Designing a minibinder against an inhibitor of growth protein

The target is an inhibitor of growth protein N-terminal histone-binding domain-containing protein from Protostomia.

Target sequence: MTTALYLEHYLDSLEHLPIELQRNFTLMRDLDARAQGLMKNIDKLADDFLRNVKNMGPEKRKDQMDNIQKLFNKAKEYGDDKVQLAIQTYELVDKHIRRLDSDLARFESEIQDKTNSRTQEDSASTKRSHFYKVFY

Starting binder sequence: DDDDDDDDDDAEELLELKKAAKKSNSSYSEEIDSQLKKVSKFLKILRKAKKVIKSADDLKENKEFLKEIRKNFKKLEKALKEIYEAALK

The two are predicted to dock like this:
């Protein structure tokens, strides 16, 4: 199997990866925005509570503390969701790194086999060298 | 006096909750936007690479191309690790 055929198979296996990455990072951005908005709301409610607590009866104090606690729990859920999504995305990328390492090992073997049987008269074209610079 | 002590306990509990929530929800907005731009560039690079690879059978250039893809994946992996490690602390 030629290295061009290996590259086509590898690029085909990557077909959905950029889409999955975009989805996961977009969801991370949405979770981050929801968490930051909720934290700002919580900060306001907490400051309002502390300014007014001396003028509140026991029932109103309890209701407000319960509400603020519920919102803190929600903010923690958004943070936990972000962590899980980042871990899942890390594992997705790592899976593709492991596949790539396997394909590189095959290419090393194919290169060694062709080097052992090749004549030196062929000169290589350089049409691909500018692709390597674009990745940076 | 005793009511004031109860108010101070509520304030301390509320402050601890604010600290825990803030720690868990540190903003990553700039890093996430940076990664979205890099993923978009990566998609464009993959489309161009598919067209060029069909026209060449140079083993050394194909190997170097895969190494560049691997390098970009390692950068993504590092950025993702930084995002979730900061949230876990």
């Amino acid at each position: 199997m030629t290295t061009a055929l290996y590259l086509e198979h590898y690029l085909d296996s990557l077909e959905h990866l950029p889409i999955e990455l975009q989805r996961n990072f977009t969801l991370m951005r949405d979770l981050d925005a929801r968490a930051q908005g909720l934290m700002k709301n919580i900060d306001k409610l907490a400051d309002d509570f502390l300014r007014n607590v001396k003028n509140m009866g026991p029932e109103k104090r309890k209701d407000q503390m319960d509400n603020i606690q519920k919102l803190f729990n929600k903010a923690k859920e958004y943070g936990d969701d972000k962590v899980q999504l980042a871990i899942q995305t890390y594992e997705l990328v790592d899976k593709h790194i492991r596949r790539l390492d396997s394909d590189l090992a095959r290419f090393e073997s194919e290169i060694q086999d062709k080097t052992n049987s090749r004549t030196q008269e062929d000169s290589a074209s350089t049409k691909r060298s500018h692709f390597y610079k674009v990745f940076y | 006096d005793d009511d004031d002590d109860d108010d101070d306990d509520d304030a301390e509990e509320l402050l601890e909750l604010k600290k825990a929530a803030k720690k868990s929800n540190s903003s990553y907005s700039e890093e996430i936007d940076s990664q979205l731009k890099k993923v978009s560039k990566f998609l464009k690079i993959l489309r161009k690479a598919k067209k060029v690879i069909k026209s060449a059978d140079d083993l050394k250039e194909n190997k170097e191309f895969l190494k560049e893809i691997r390098k970009n994946f390692k950068k993504l992996e590092k950025a993702l690790k930084e995002i979730y490690e900061a949230a876990l602390k």

All structures and binding outcomes here are computed predictions, and none comes from an experiment.

The first variant changes binder Leu36 to Val in helix 2 and Glu61 to His in helix 3. Leu36 rests against target Gln22, Phe25 and Arg29, and Glu61 against target Arg128. In predicted binding, the variant underperforms the parent, meaning the best design so far, and is dropped. It yields no reliable model of the complex, so contacts cannot explain the loss or assign it to either replacement.

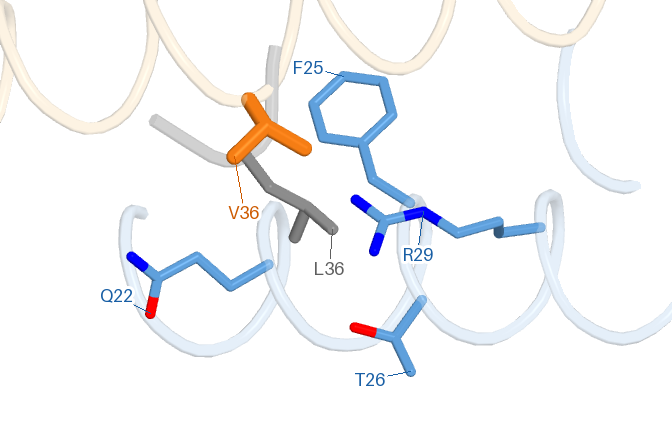
Binder Leu36 to Val near target Gln22, Phe25 and Arg29, with the old side chain gray, the new one orange and target residues blue. In every panel, a dashed line is a polar contact in that particular model; the description keeps to bonds found in a majority of the models.

In helix 3, Glu77 to Lys reverses a charge that touches target Tyr90, Ile97 and the similarly negative Asp94. Predicted affinity turns out about the same, and the parent stays. Lysine forms a salt bridge with target Asp94, but contacts elsewhere disappear, which may offset the better charge match.

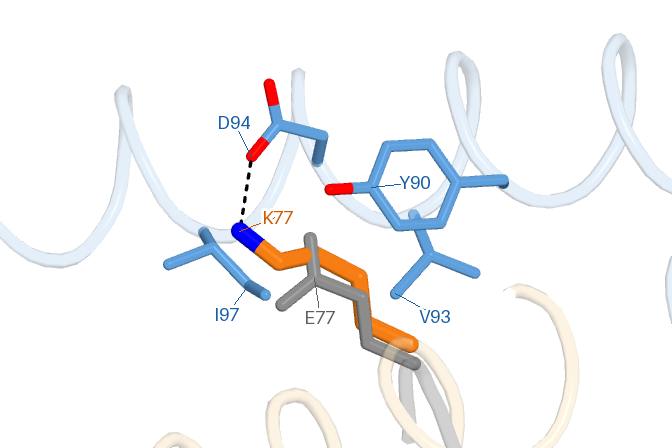
Binder Glu77 to Lys beside target Tyr90, Asp94 and Ile97.

Ile32 to Val and Asp33 to Thr come together in helix 2. Ile32 lies on target Phe25, Met28 and Arg29, and Asp33 forms a salt bridge with that arginine. The result is a predicted affinity gain, and both are carried forward. Valine keeps the same partners, threonine only grazes the arginine, and binder Tyr28 now meets target Met28, Asp32 and Lys82. The pair may let this end of the helix settle more favorably, despite the lost salt bridge.

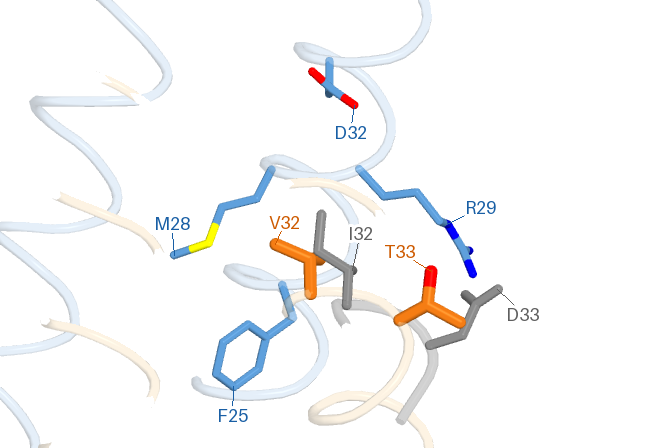
Binder Ile32 to Val and Asp33 to Thr with target Phe25, Met28 and Arg29.

Leu17 to Gln alters a helix 1 contact with target Phe72, while Asn62 to Ala alters a helix 3 contact with target Phe107. This variant is expected to leave the binder better able to bind, and it becomes the parent. Both new residues keep those aromatic partners, while helix 1 gains some contacts and loses others. Alanine may suit a phenyl ring better than polar asparagine does, but neither replacement is tested alone.

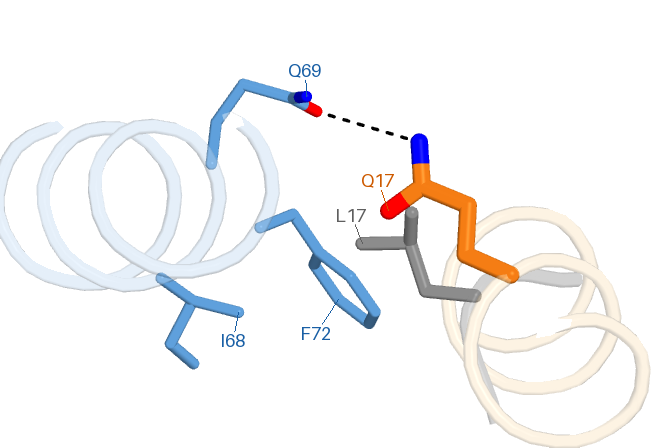
Binder Leu17 to Gln near target Ile68, Gln69 and Phe72.

The next variant combines Asn25 to Leu, in the loop after helix 1, with Ile69 to Met and Glu77 to Ala in helix 3. Asn25 touches target Gln36, Ile69 target Leu100, and Glu77 target Tyr90 and Ile97. Its modelled binding falls short of the parent's, so it is discarded. Leucine reaches target Ala35, Met39 and Ala75, methionine adds target Leu11, and alanine keeps only Tyr90. Binder Tyr28, however, loses its partners, suggesting that new hydrophobic contacts can come at the expense of useful packing nearby.

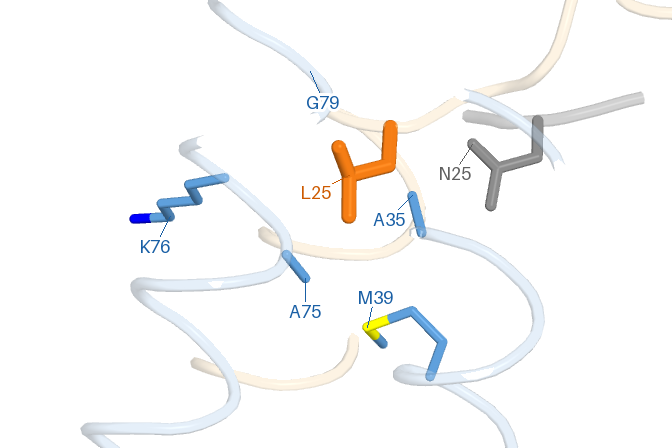
Binder Asn25 to Leu near target Ala35, Met39 and Ala75, with the old binder laid onto the new pose.

Ala11 to Glu in helix 1 accompanies Leu59 to Pro and Lys63 to Leu in helix 3. Ala11 touches target Leu50, Leu59 touches target Phe107 and Ile111, and Lys63 pairs with target Glu108. Computed affinity turns out higher, and all three are kept. Glu11 has no stable partner, Pro59 retains target Ile111, and Leu63 lies against target Phe107 and Glu108. Nonpolar packing may be worth more here than the salt bridge, and proline is often tolerated near a helix's start, but the credit cannot be divided.

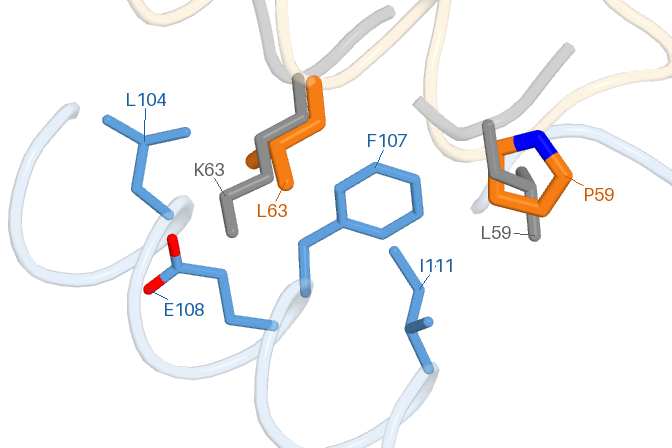
Binder Lys63 to Leu and Leu59 to Pro with target Phe107, Glu108 and Ile111.

Near the end of helix 3, Ala87 to Phe enlarges a side chain facing target Lys82 and Val83. The prediction is an affinity loss, so alanine stays. The ring finds no new partner, while binder Leu80, Ile83 and Tyr84 each give up some packing. Its bulk probably disturbs the fit of the neighboring turns.

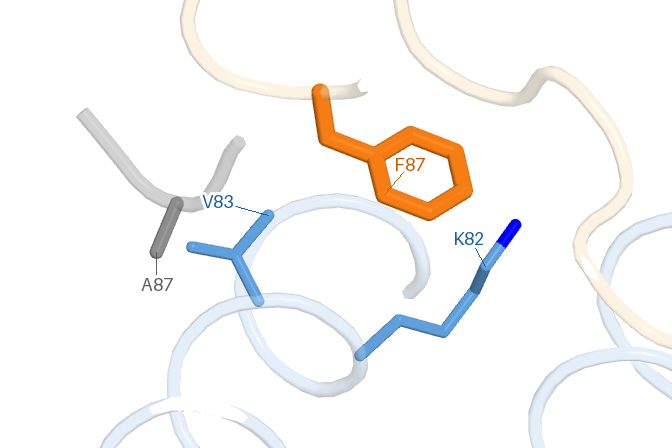
Binder Ala87 to Phe beside target Lys82 and Val83, with the old binder laid onto the new pose.

One position along, Leu88 to Met changes another contact with target Val83. The binder is predicted to be less able to bind, and leucine is retained. Methionine still reaches the valine, but binder Ile83 leaves target Phe25 and binder Ala87 leaves target Lys82. Branched leucine may steady this helix end better than flexible methionine.

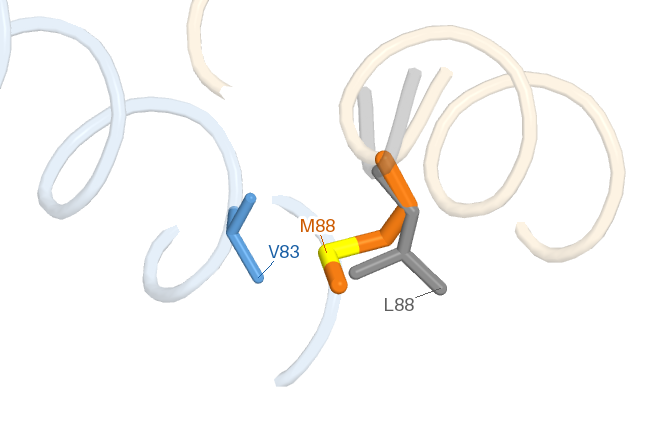
Binder Leu88 to Met beside target Val83.

Leu66 to Val and Arg70 to Lys sit a turn apart in helix 3. Leu66 lies among target Leu7, Leu104 and Phe107, while Arg70 touches target Leu100 and pairs with Asp101. The variant underperforms the parent in predicted binding and is set aside. Lysine preserves the salt bridge, whereas valine trades target Phe107 for Leu100. Valine's shorter reach and weaker helix preference are plausible causes, though lysine may contribute.

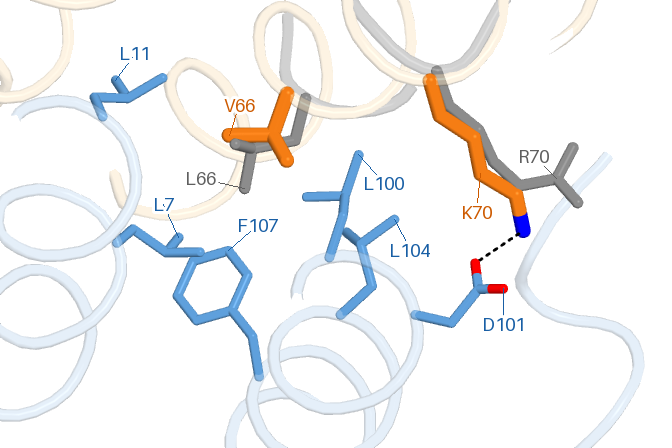
Binder Leu66 to Val and Arg70 to Lys among target Leu7, Leu100, Asp101, Leu104 and Phe107.

Leu36 to Glu puts a charge in helix 2, where leucine touches target Gln22, Phe25 and Arg29. Predicted affinity comes out higher, making this the new parent. Glutamate stays against target Phe25 and forms a salt bridge with Arg29. It likely suits this mixed surface because its methylene groups can rest on the ring while its carboxylate meets the positive charge.

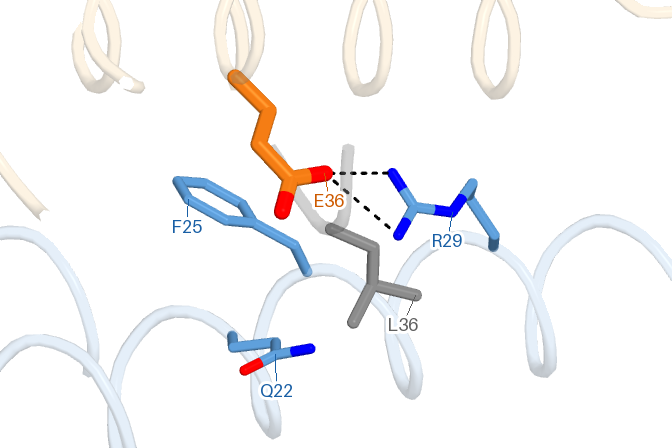
Binder Leu36 to Glu near target Gln22, Phe25 and Arg29, with the old binder laid onto the new pose.

Tyr28 to Phe in helix 2 is paired with Leu80 to Ile in helix 3. Tyr28 contacts target Met28, Asp32 and Lys82, and Leu80 contacts target Phe25, Thr89, Tyr90 and Val93. The outcome is predicted parity in affinity, and neither is adopted. Phenylalanine keeps tyrosine's partners and isoleucine loses only target Phe25, so these conservative replacements apparently preserve enough packing.

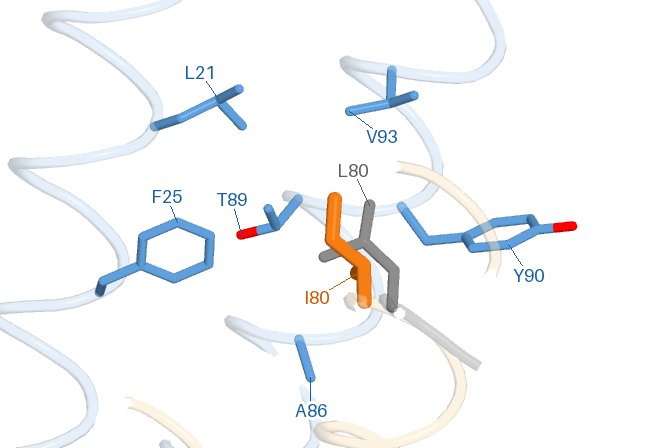
Binder Leu80 to Ile among target Phe25, Thr89, Tyr90 and Val93.

Another variant joins Ile45 to Trp in helix 2 with Glu77 to Ile and Tyr84 to Met in helix 3. Ile45 touches target Val134 and Phe135, Glu77 hydrogen-bonds to target Tyr90 and touches Ile97, and Tyr84 covers target Val83, Ala86 and Ile87. The variant is expected to bind less well and is dropped. Tryptophan meets target Tyr132 instead, isoleucine adds target Val93 but lacks the hydrogen bond, and methionine loses target Val83. Distant binder Leu14 also loses much of its packing, so the cost may be spread across the interface.

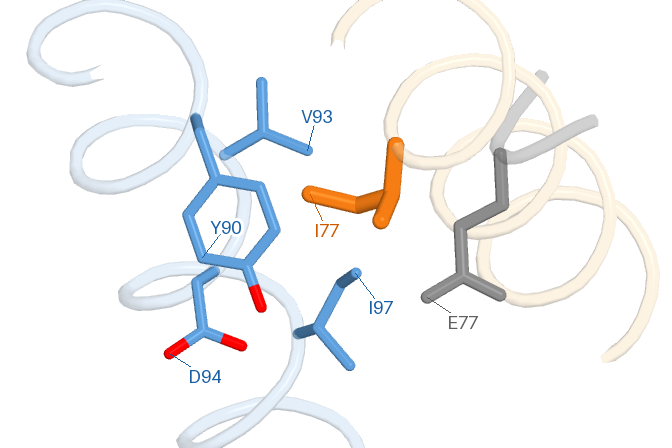
Binder Glu77 to Ile beside target Tyr90, Val93, Asp94 and Ile97.

Ala62 to Ser adds a hydroxyl where helix 3 meets target Met1 and Phe107. Modelled binding parallels that of the parent, which is retained. Serine keeps target Phe107 but not Met1, suggesting that a small side chain fits here even when somewhat polar.

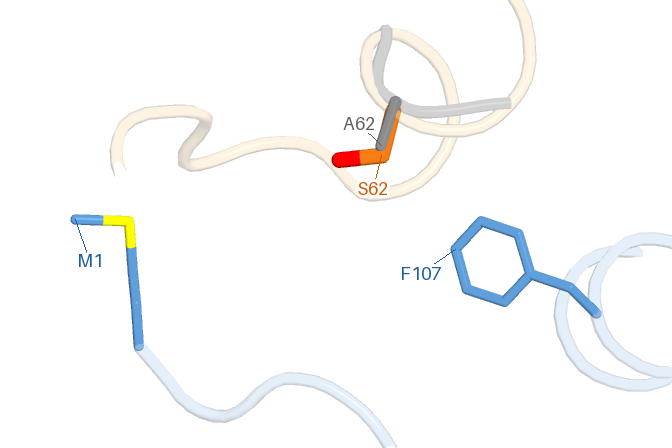
Binder Ala62 to Ser with target Met1 and Phe107.

Tyr28 to Phe now appears alone, at the helix 2 contact with target Met28, Asp32 and Lys82. Computed affinity turns out essentially unchanged, and tyrosine stays. Phenylalanine holds the same partners, which implies that the ring matters more than its hydroxyl.

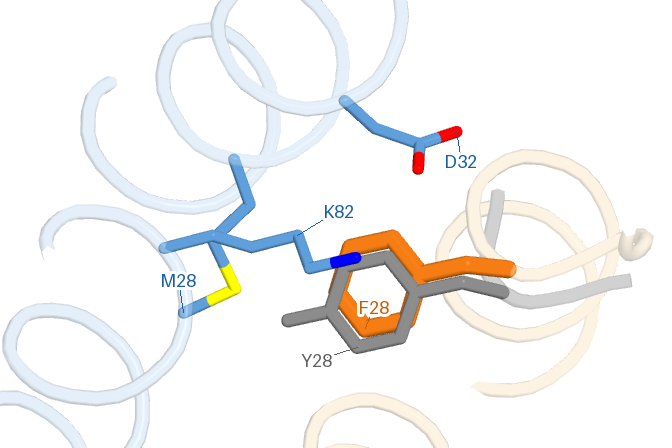
Binder Tyr28 to Phe with target Met28, Asp32 and Lys82.

Lys22 to Arg in helix 1 comes with Glu77 to Ala and Leu80 to Ile. Lys22 only brushes target Asp43, while the other two flank target Tyr90. Predicted affinity is level with the parent's, and nothing is carried forward. Arginine gains a salt bridge to target Asp43, alanine scarcely reaches the target, and isoleucine again loses target Phe25. These effects may cancel, or each may be small.

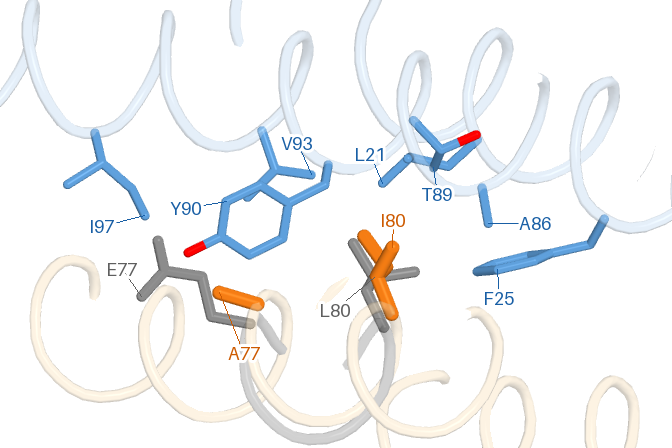
Binder Leu80 to Ile and Glu77 to Ala near target Phe25, Tyr90, Val93 and Ile97.

Ala21 to Lys lengthens a helix 1 side chain that touches target Met39. The binder is expected to remain about as able to bind, so the parent stands. Lysine keeps that contact, although some other helix 1 interactions lapse. Its flexible chain can probably lie along the methionine while leaving its charge in water.

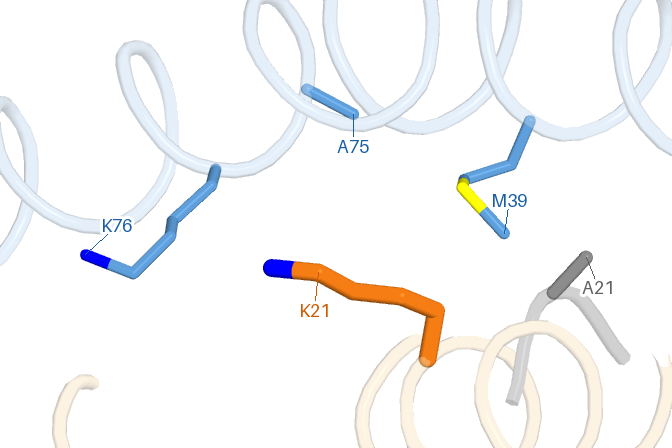
Binder Ala21 to Lys near target Met39, Ala75 and Lys76, with the old binder laid onto the new pose.

Lys60 to Glu, at a helix 3 contact with target Ile111, joins Glu77 to Ala and Leu80 to Ile beside target Tyr90. Predicted binding roughly matches the parent's, and the variant is not kept. Glutamate still touches target Ile111, alanine makes little contact, and isoleucine retains target Thr89 and Tyr90. Neither the charge at binder position 60 nor the hydrogen bond from Glu77 appears essential.

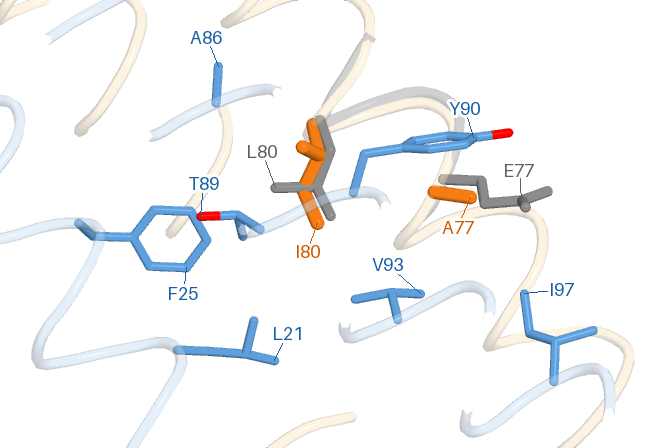
Binder Leu80 to Ile and Glu77 to Ala with target Thr89, Tyr90, Val93 and Ile97.

Lys18 to Gln removes a helix 1 charge that pairs with target Asp43 and Asp47, on a side chain that also touches target Ala46. Predicted affinity turns out about the same, and lysine remains. Glutamine hydrogen-bonds to both aspartates, which likely compensates for the salt bridges.

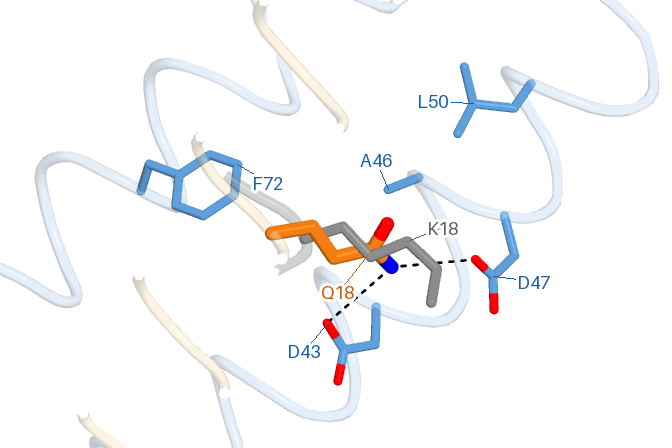
Binder Lys18 to Gln near target Asp43, Ala46 and Asp47.

The best design overall is the parent established by Leu36 to Glu, and its predicted binding is far better than that of the starting design. It also carries Ala11 to Glu, Leu17 to Gln, Ile32 to Val, Asp33 to Thr, Leu59 to Pro, Asn62 to Ala and Lys63 to Leu. Its interface is modelled with confidence.

Final binder sequence: DDDDDDDDDDEEELLEQKKAAKKSNSSYSEEVTSQEKKVSKFLKILRKAKKVIKSADDPKEALEFLKEIRKNFKKLEKALKEIYEAALK

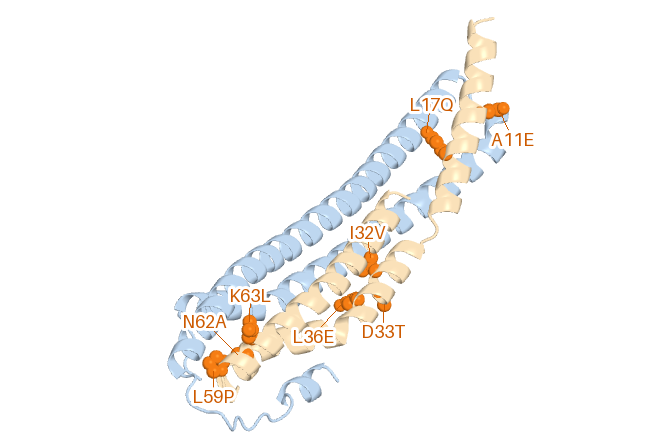
The whole final complex, with the target pale blue, the binder pale orange and side chains that differ from the start as orange spheres.

Against this target, the predictions favor a long, closely fitted nonpolar face on helix 3. Binder Leu63, Leu66 and a small residue at 62 gather around target Phe107. Binder Phe73 sits among target Leu14, Leu17, Val93 and Ile97, leucine or isoleucine at 80 meets target Tyr90, and binder Tyr84, Ala87 and Leu88 surround target Val83. On the other helices, binder Leu14 covers target Phe49 and Leu50, and binder Ile45 covers target Val134 and Phe135. Some of these roles, including those of binder Leu14 and Phe73, rest on modelled contacts alone.

Around target Phe25, Met28 and Arg29, the favored binder has an aromatic ring at 28, the Val32 and Thr33 pair, and glutamate at 36, the only replacement to improve predicted binding when made alone. Target Asp43 and Asp47 accept either a positive charge or a neutral hydrogen-bond donor at binder position 18, and positions 21, 22, 60 and 77 appear to allow some variety.

The predictions argue against a bulky ring at binder position 87 and methionine at 88. Less certainly, because they come in groups, they disfavor valine at 36 or 66, leucine at 25, tryptophan at 45 and methionine at 84. More hydrophobic surface or an extra salt bridge does not reliably raise predicted affinity, so each new contact is best weighed against the packing it displaces.